Reshaping a nanobody against the heme-degrading monooxygenase HmoA

The surface this nanobody covered on HmoA, a heme-degrading monooxygenase from Actinomycetes, was a helical stretch, the strand that follows it and a nearby loop. It offered a mixture of charged, polar and hydrophobic side chains.

Target sequence: MTRPNAFRVTLRMQVHPGRGADFERAWYDGASVITGRPANLGQWLSASAEEPDIYYIVSDWTDEDSFRTYEQSEEHLEHRSKLHPYRLSGSMTTMHVRYAMTGAASLTAAGS

Starting nanobody: EVQLVESGGGLVQAGGSLRLSCVASGITLENEMLAWYRQPPGNERDWVATIFGSRTRYADSVKGRFTVSRDNAKNTLYLQMNSLEPEDTATYYCWDDKHLIWGQGTLVTVSS

Computed backbone of the complex, before any changes:
Amino acid sequence: MTRPNAFRVTLRMQVHPGRGADFERAWYDGASVITGRPANLGQWLSASAEEPDIYYIVSDWTDEDSFRTYEQSEEHLEHRSKLHPYRLSGSMTTMHVRYAMTGAASLTAAGS
Amino acid sequence: EVQLVESGGGLVQAGGSLRLSCVASGITLENEMLAWYRQPPGNERDWVATIFGSRTRYADSVKGRFTVSRDNAKNTLYLQMNSLEPEDTATYYCWDDKHLIWGQGTLVTVSS
């Protein structure tokens, strides 16, 4: 669950036309390495609603140093290398979460 | 400031060989995940090879003909290309996965 002062990493990735399913599979197959880290608060893979063949990967961390340690790990590098066949380009934006609020839909889903 | 500069491209006959170089400044390549991509005229960039640590991965179309390597003393990434074919004609780019940056490219033209 995201919290105030979480460190958020957003990756925007352009994927080869027609290779989206392969990209999603490669990402999903390696994703548990990220969420298994004690400092990881969560991650999401999203297809852009506006731009064809664009994906966003968002991950939240308790702090920047923990993300940077993960970023350099063998497990992360191996996971990232498996995405290279499907990816044309990418960029990264990092940020600190200032406010975090739980919406009513999330509370209802968790209670159900 | 991080920069990647490719060189070594040129005109070569089919069956020939070339070695491309990618010199980095502003970062040390030793522990980076690095890749080569190529963009054939009129087409999208395609992944060619990745190196990280002692591991390498290759696109099926180049496996056995191309070798990626790194010289840490010279802070340089290499792509040795053997048995070149006209289909290998492209602008070749090096890529640093951590910083999400491209070099400016070097043109390889393979004539029949």
């Amino acid at each position: 669950m995201t919290r105030p002062n979480a460190f958020r990493v957003t990756l925007r990735m352009q994927v080869h036309p027609g290779r989206g399913a392969d990209f999603e599979r490669a990402w999903y197959d390696g994703a548990s390495v990220i969420t298994g880290r004690p400092a990881n608060l969560g991650q999401w893979l999203s297809a852009s609603a506006e731009e064809p063949d664009i994906y966003y990967i968002v991950s939240d961390w308790t702090d920047e140093d923990s993300f940077r340690t993960y970023e350099q790990s063998e497990e992360h590098l191996e996971h990232r290398s498996k995405l290279h066949p499907y990816r044309l380009s990418g960029s990264m934006t990092t940020m600190h979460v200032r406010y975090a609020m739980t919406g009513a839909a999330s509370l209802t889903a968790a209670g159900s | 400031e991080v920069q990647l500069v490719e060189s070594g491209g040129g005109l070569v006959q089919a069956g020939g060989s070339l070695r491309l170089s990618c010199v980095a400044s502003g970062i040390t390549l030793e522990n980076e995940m690095l890749a080569w991509y190529r963009q054939p005229p009129g087409n999208e960039r395609d992944w060619v090879a990745t190196i990280f640590g002692s591991r390498t991965r290759y696109a099926d179309s180049v496996k056995g003909r191309f070798t990626v390597s790194r010289d840490n003393a010279k802070n340089t990434l290499y792509l040795q290309m053997n048995s070149l074919e006209p289909e290998d004609t492209a602008t070749y780019y090096c890529w640093d996965d951590k910083h999400l940056i491209w070099g400016q490219g070097t043109l390889v033209t393979v004539s029949s």

Residues are numbered sequentially along each chain, not by an antibody scheme. All structures and outcomes here were computed, with the predicted interface as the basis for comparison, and none was measured. Each candidate was made from the baseline, the best design up to that point, and compared with it.

1. We began with Ala35Pro+Asp97Leu. The binder's Ala35 only grazed target His84, while Asp97 in CDR3 formed a salt bridge with target Arg80 and hydrogen-bonded to His84. As far as predicted binding went, the pair was highly detrimental. No reliable pose emerged. Leucine cannot replace a carboxylate's polar bonds, and proline may have distorted the binder's strand, so either could have been responsible.

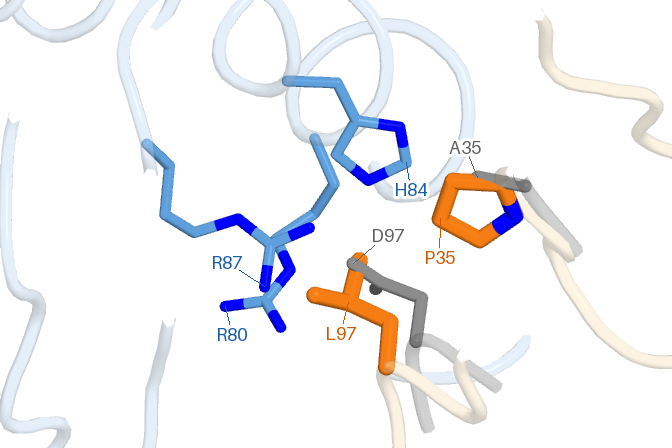
Asp97Leu+Ala35Pro overlaid on the earlier pose near target Arg80, His84 and Arg87, with old side chains gray, new ones orange and target residues blue. Only one of the repeated predictions is pictured each time, with dashes for its possible hydrogen bonds; only those that persist from model to model count as bonds in the text.

2. Leu100Phe changed a CDR3 residue that lay against the target's strand at Gly90, Ser91 and Met92. It was a predicted gain for binding and became the baseline. The phenylalanine kept those contacts and also reached target Leu11. Glycine leaves a strand's surface open, and a flat ring probably covered this patch more fully.

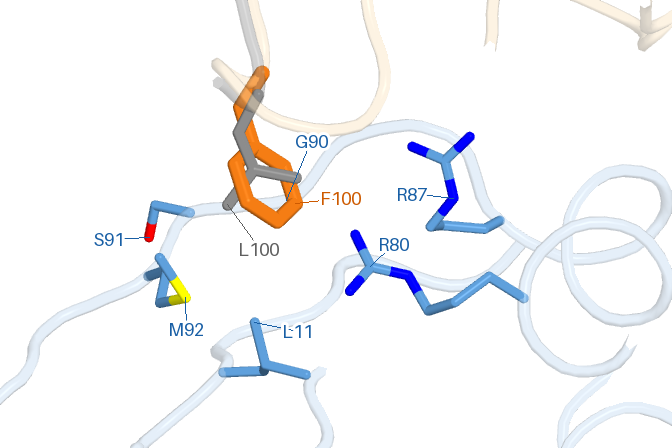
Leu100Phe among target Leu11, Gly90, Ser91 and Met92.

3. Next came Met33Leu+Arg55Lys. The binder's Met33 rested on target Leu77, Arg80, Ser81 and His84, and Arg55 paired with target Glu78. This candidate's affinity was estimated to be higher than the baseline's, and both substitutions were carried forward. Leu33 and Lys55 kept the same partners, so the contacts did not explain the gain or assign it to either one.

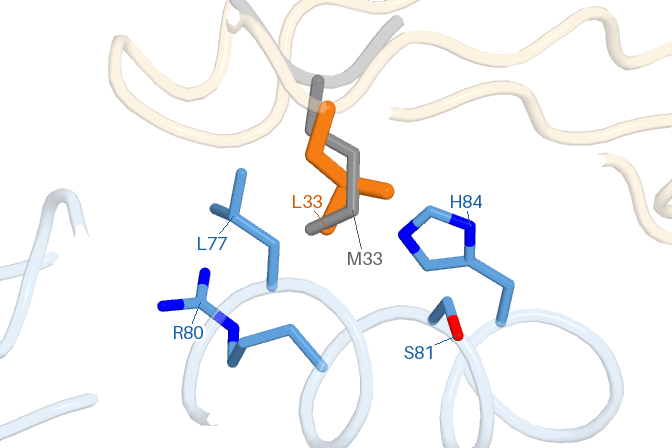
Met33Leu beside target Leu77, Arg80, Ser81 and His84.

4. Leu33Tyr+Phe52Ala altered two residues on the target's helix: Leu33, with the contacts just described, and Phe52, which covered target Leu77, Glu78 and Ser81. The binder bearing them was predicted to underperform the baseline badly. It could not be placed with confidence. Tyrosine may have crowded a snug site while alanine gave up the ring's packing.

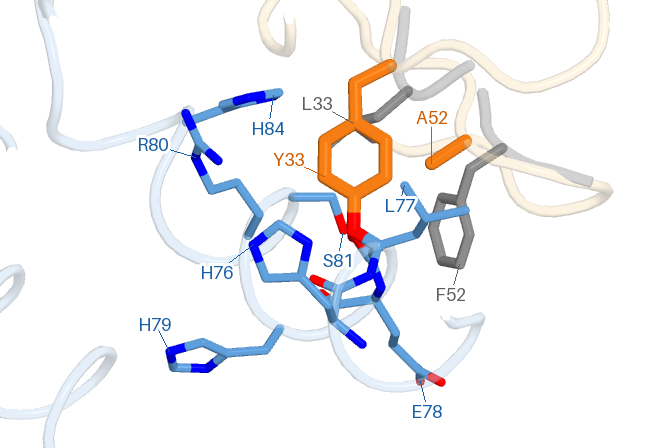
Leu33Tyr+Phe52Ala along the target's helix, including Leu77, Glu78, Ser81 and His84.

5. The binder was then changed by Arg57Ile+Asp97Ala. Arg57 had leaned on target Ser81 and Lys82, and Asp97 by now bridged to both Arg80 and Arg87 while bonding to His84. What followed in the prediction was severe impairment. The binder took a different pose, with Ile57 on target Glu74, Leu77 and Glu78, and Ala97 just brushing Arg80. Losing the acid plausibly removed an anchor, though its effect was not isolated.

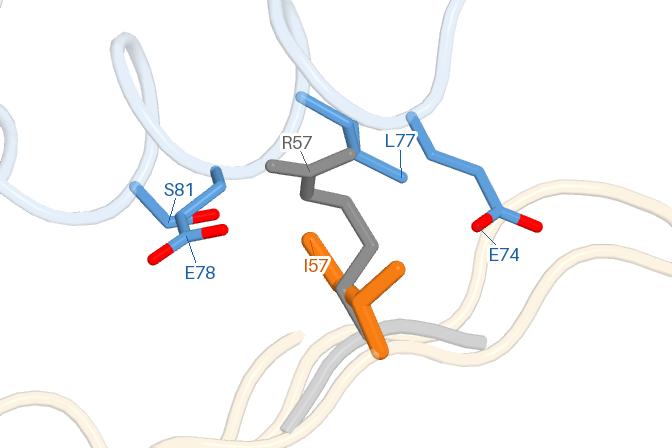
Arg57Ile near target Glu74, Leu77, Glu78 and Ser81, with the old binder overlaid on the new pose.

6. Phe100Lys replaced the ring that covered target Leu11 and Gly90 through Met92. Predicted binding was sharply down against the baseline. The lysine still touched Gly90 and Ser91, but lost the hydrophobic Leu11 and Met92 and brought its positive charge close to target Arg80. Poorer packing and repulsion probably both counted.

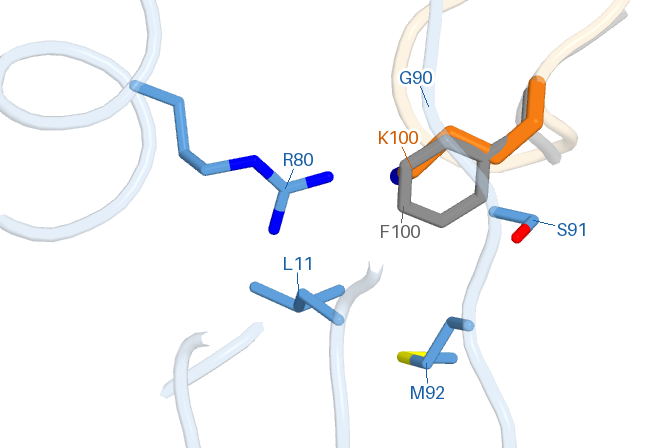
Phe100Lys with target Leu11, Arg80 and Gly90 through Met92.

7. Phe52Ala+Phe100Gln removed two rings, one from the target's helix at Leu77, Glu78 and Ser81, the other from the patch around Leu11 and Met92. For modelled binding, this was detrimental. Ala52 retained only Leu77, Gln100 held only Ser91, and the binder's Asp97 lost its bridge to target Arg87. A new hydrogen bond from Gln100 to the Ser91 backbone apparently could not repay the lost contacts. Because Ala52 allowed a pose here, Tyr33 looked the more suspect in candidate 4.

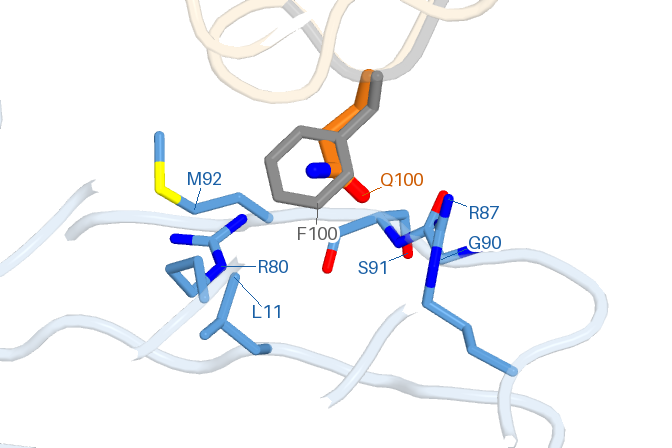
Phe100Gln near target Leu11, Gly90, Ser91 and Met92.

8. In Phe52Trp+Lys98Leu, the old Phe52 sat on target Leu77, Glu78 and Ser81, and Lys98 scarcely reached target Gln72. The pair was a computed gain for binding and became the baseline. Trp52 kept the packing and added a hydrogen bond to target Glu74, something an indole NH can offer and phenylalanine cannot. Leu98 settled on target Leu77. Elsewhere, the binder's Lys55 gained a salt bridge to target Glu74, and its Trp102 a hydrogen bond to target Ser89. Either substitution, or both, could have helped.

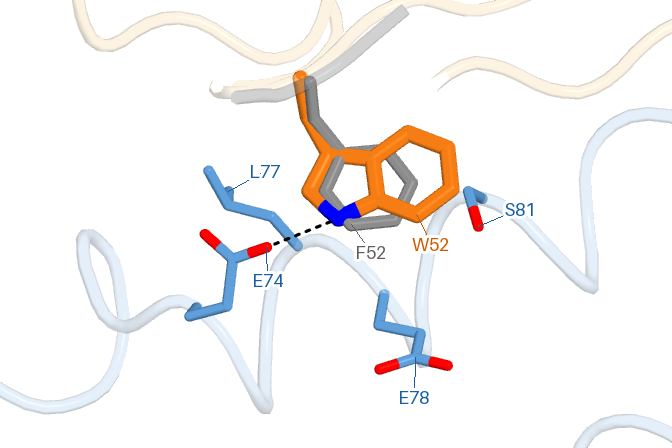
Phe52Trp against target Glu74, Leu77, Glu78 and Ser81.

9. Thr50Ser+Phe100Pro came next. The binder's Thr50 both touched and hydrogen-bonded to target His84, and Phe100 now contacted target Arg80 as well as its strand patch. The candidate's estimated affinity was far lower than the baseline's. Ser50 kept the hydrogen bond without the packing, Pro100 merely grazed target Arg87, and framework bonds to target Arg87 and His16 disappeared. Proline probably left the patch bare and may have bent CDR3.

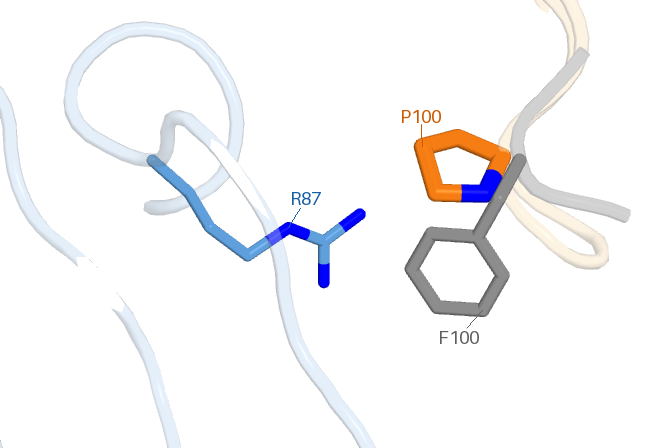
Phe100Pro near target Arg87, with the old binder overlaid on the new pose.

10. Trp52Leu+Asp97Leu replaced the indole bonded to target Glu74 and the acid bonded to target Arg80, His84 and Arg87. This binder was expected to fall well short of the baseline. No dependable pose was found. Neither leucine side chain could make those polar bonds, and the result echoed the earlier candidates lacking Asp97.

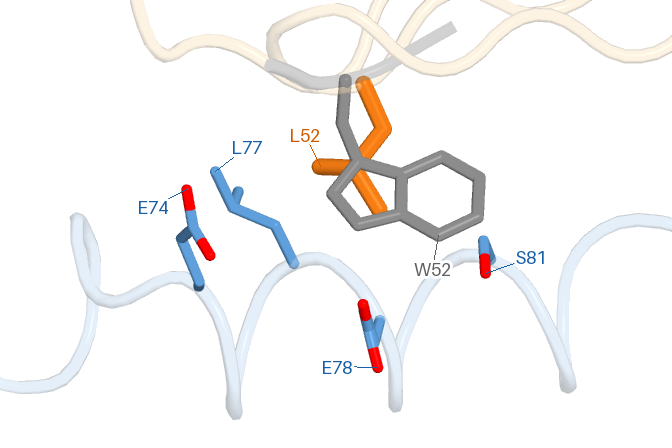
Trp52Leu beside target Glu74, Leu77, Glu78 and Ser81.

11. The binder was changed by Phe100Ile alone, at the ring contacting target Leu11, Arg80 and Gly90 through Met92. The predicted consequence was major impairment, and the model gave no trustworthy pose. Since leucine had been accommodated here in the starting design, hydrophobicity alone seemed insufficient. Isoleucine branches next to the backbone, which may have suited the loop or the patch poorly.

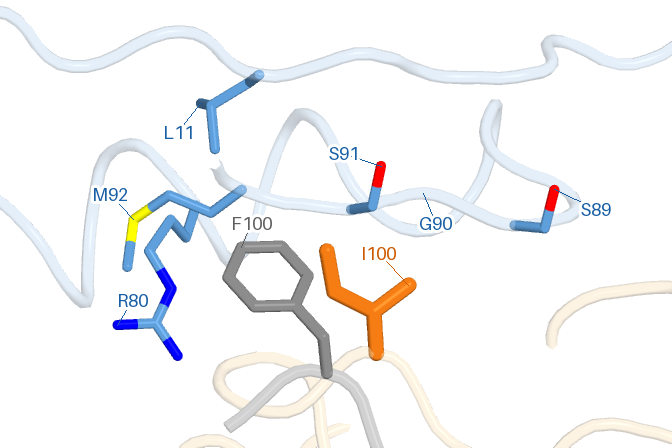
Phe100Ile with target Leu11, Arg80 and Ser89 through Met92.

12. Arg57Pro+Phe100His altered that same ring along with Arg57, which hydrogen-bonded to target Ser81 and lay against the like-charged Lys82. Modelled binding went down relative to the baseline. Pro57 made no lasting contact, and His100 kept only target Ser91 and Met92. The binder's Lys55 also lost its bridge to target Glu78. A smaller, more polar ring seemed an incomplete substitute, although the proline may have shared the cost.

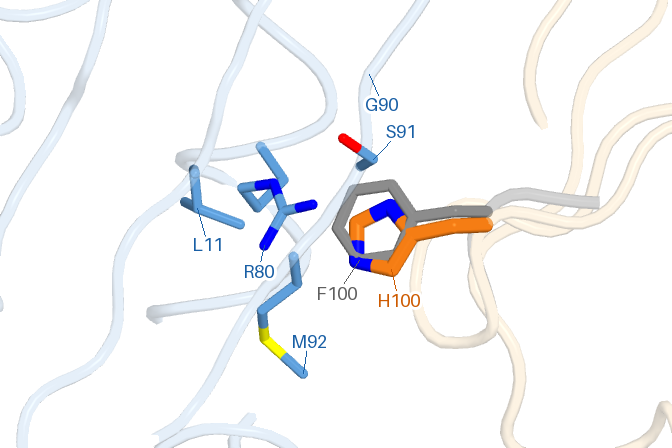
Phe100His near target Leu11, Arg80, Ser91 and Met92.

13. Thr50Lys exchanged the small CDR2 residue that packed against target His84 and hydrogen-bonded to it. As far as predicted binding went, it was strongly detrimental. Lys50 bonded to the backbone of target Ser81 instead, while the binder's Tyr37 lost its hydrogen bonds to target His84 and Arg87. The long, charged chain probably did not fit the space and disturbed its neighbors.

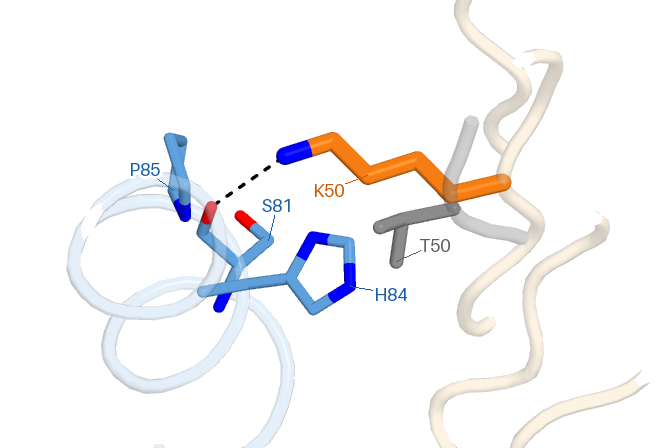
Thr50Lys beside target Ser81, His84 and Pro85.

14. Leu33Thr+Trp52Leu shrank two binder residues that together covered the target's helix from Glu74 to His84. It was a large predicted loss for binding. Thr33 made only glancing contact with target Leu77 and His84. Leu52 kept Leu77 and Glu78 but gave up Glu74 and Ser81, and the binder's Trp102 left target Ser89. The shorter side chains likely left the helix poorly covered.

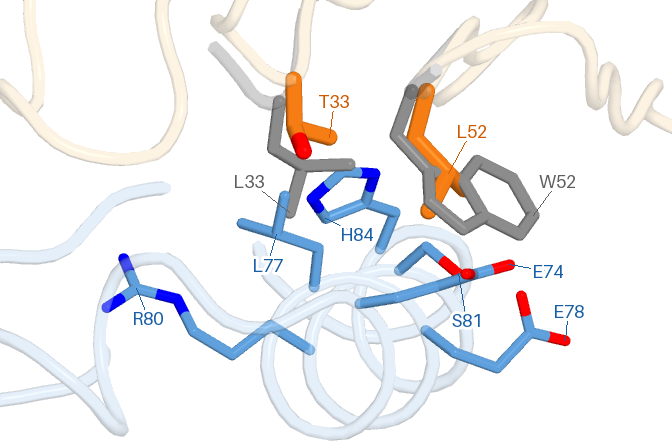
Trp52Leu+Leu33Thr along target Glu74, Leu77, Glu78, Arg80, Ser81 and His84.

15. Trp52Gly+Arg57Lys removed the indole from target Glu74, Leu77, Glu78 and Ser81 and replaced the arginine beside target Ser81 and Lys82. Affinity was estimated to be lower than the baseline's. Gly52 hardly touched Leu77, and the binder's Lys55 lost target Glu74, though Lys57 found a salt bridge with Glu78. That bridge may have cushioned the loss. The drop was milder than with Leu52, hinting that the accompanying substitutions mattered in candidates 10 and 14.

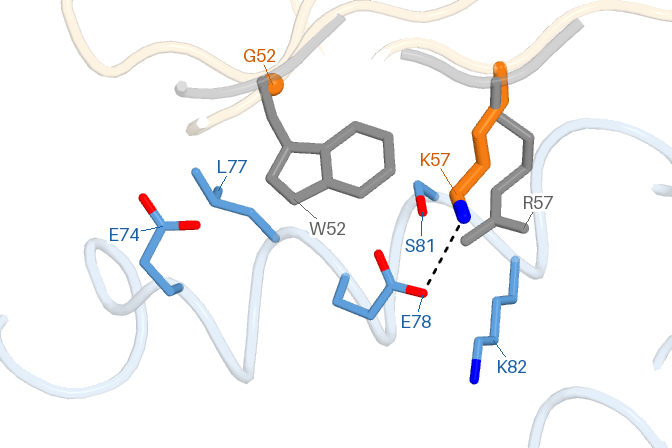
Arg57Lys+Trp52Gly near target Glu74, Leu77, Glu78, Ser81 and Lys82.

16. Trp95Gly+Phe100Gln changed the CDR3 tryptophan resting on target Arg87 and the phenylalanine over the strand patch. The binder bearing them was predicted to underperform the baseline by a wide margin. Gly95 had no stable partner, and Gln100 only skimmed target Ser89 and Gly90. The pose shifted, and despite new contacts, including binder Asp96 with target Arg80, framework bonds to target His16, His84 and Arg87 were lost. The rings had probably helped hold the binder in position.

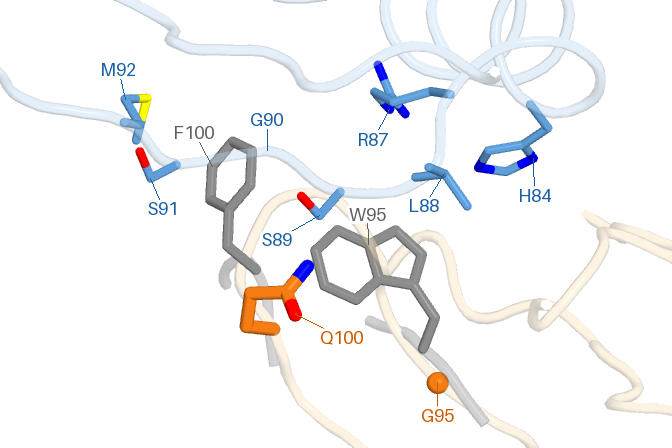
Phe100Gln+Trp95Gly along target His84 and Arg87 through Met92.

The best design overall was candidate 8, carrying Met33Leu+Phe52Trp+Arg55Lys+Lys98Leu+Leu100Phe. Its interface was modelled with confidence, and its predicted binding was far better than the starting nanobody's.

Final sequence: EVQLVESGGGLVQAGGSLRLSCVASGITLENELLAWYRQPPGNERDWVATIWGSKTRYADSVKGRFTVSRDNAKNTLYLQMNSLEPEDTATYYCWDDLHFIWGQGTLVTVSS

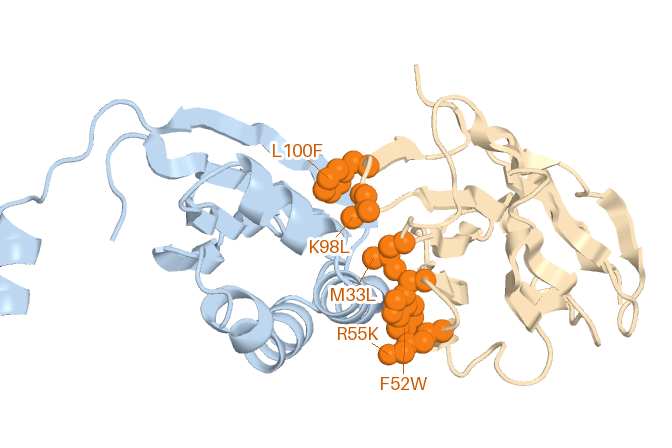
The whole final complex, with the target pale blue, the binder pale orange and side chains that differ from the start as orange spheres.

So what did this target want? On its helix around Leu77 and Ser81, the predictions favored hydrophobic cover from the binder's Leu33, Trp52 and Leu98, with Trp52 and Lys55 also serving the acidic Glu74 and Glu78. Around target Arg80, His84 and Arg87, they favored an acid at binder position 97 and a compact threonine at 50. Over target Leu11 and Gly90 through Met92, they favored phenylalanine at 100, the only single substitution that improved the design. The binder's Trp95 and framework Tyr37, Arg45, Trp47 and Trp102 completed the interface, though none was tested alone.

The predictions argued against lysine at binder position 50 or 100 and isoleucine at 100. On the weaker evidence of paired substitutions, they also argued against removing Asp97, shrinking the rings at 52 and 95, putting tyrosine or threonine at 33, and placing proline or a polar side chain at 100.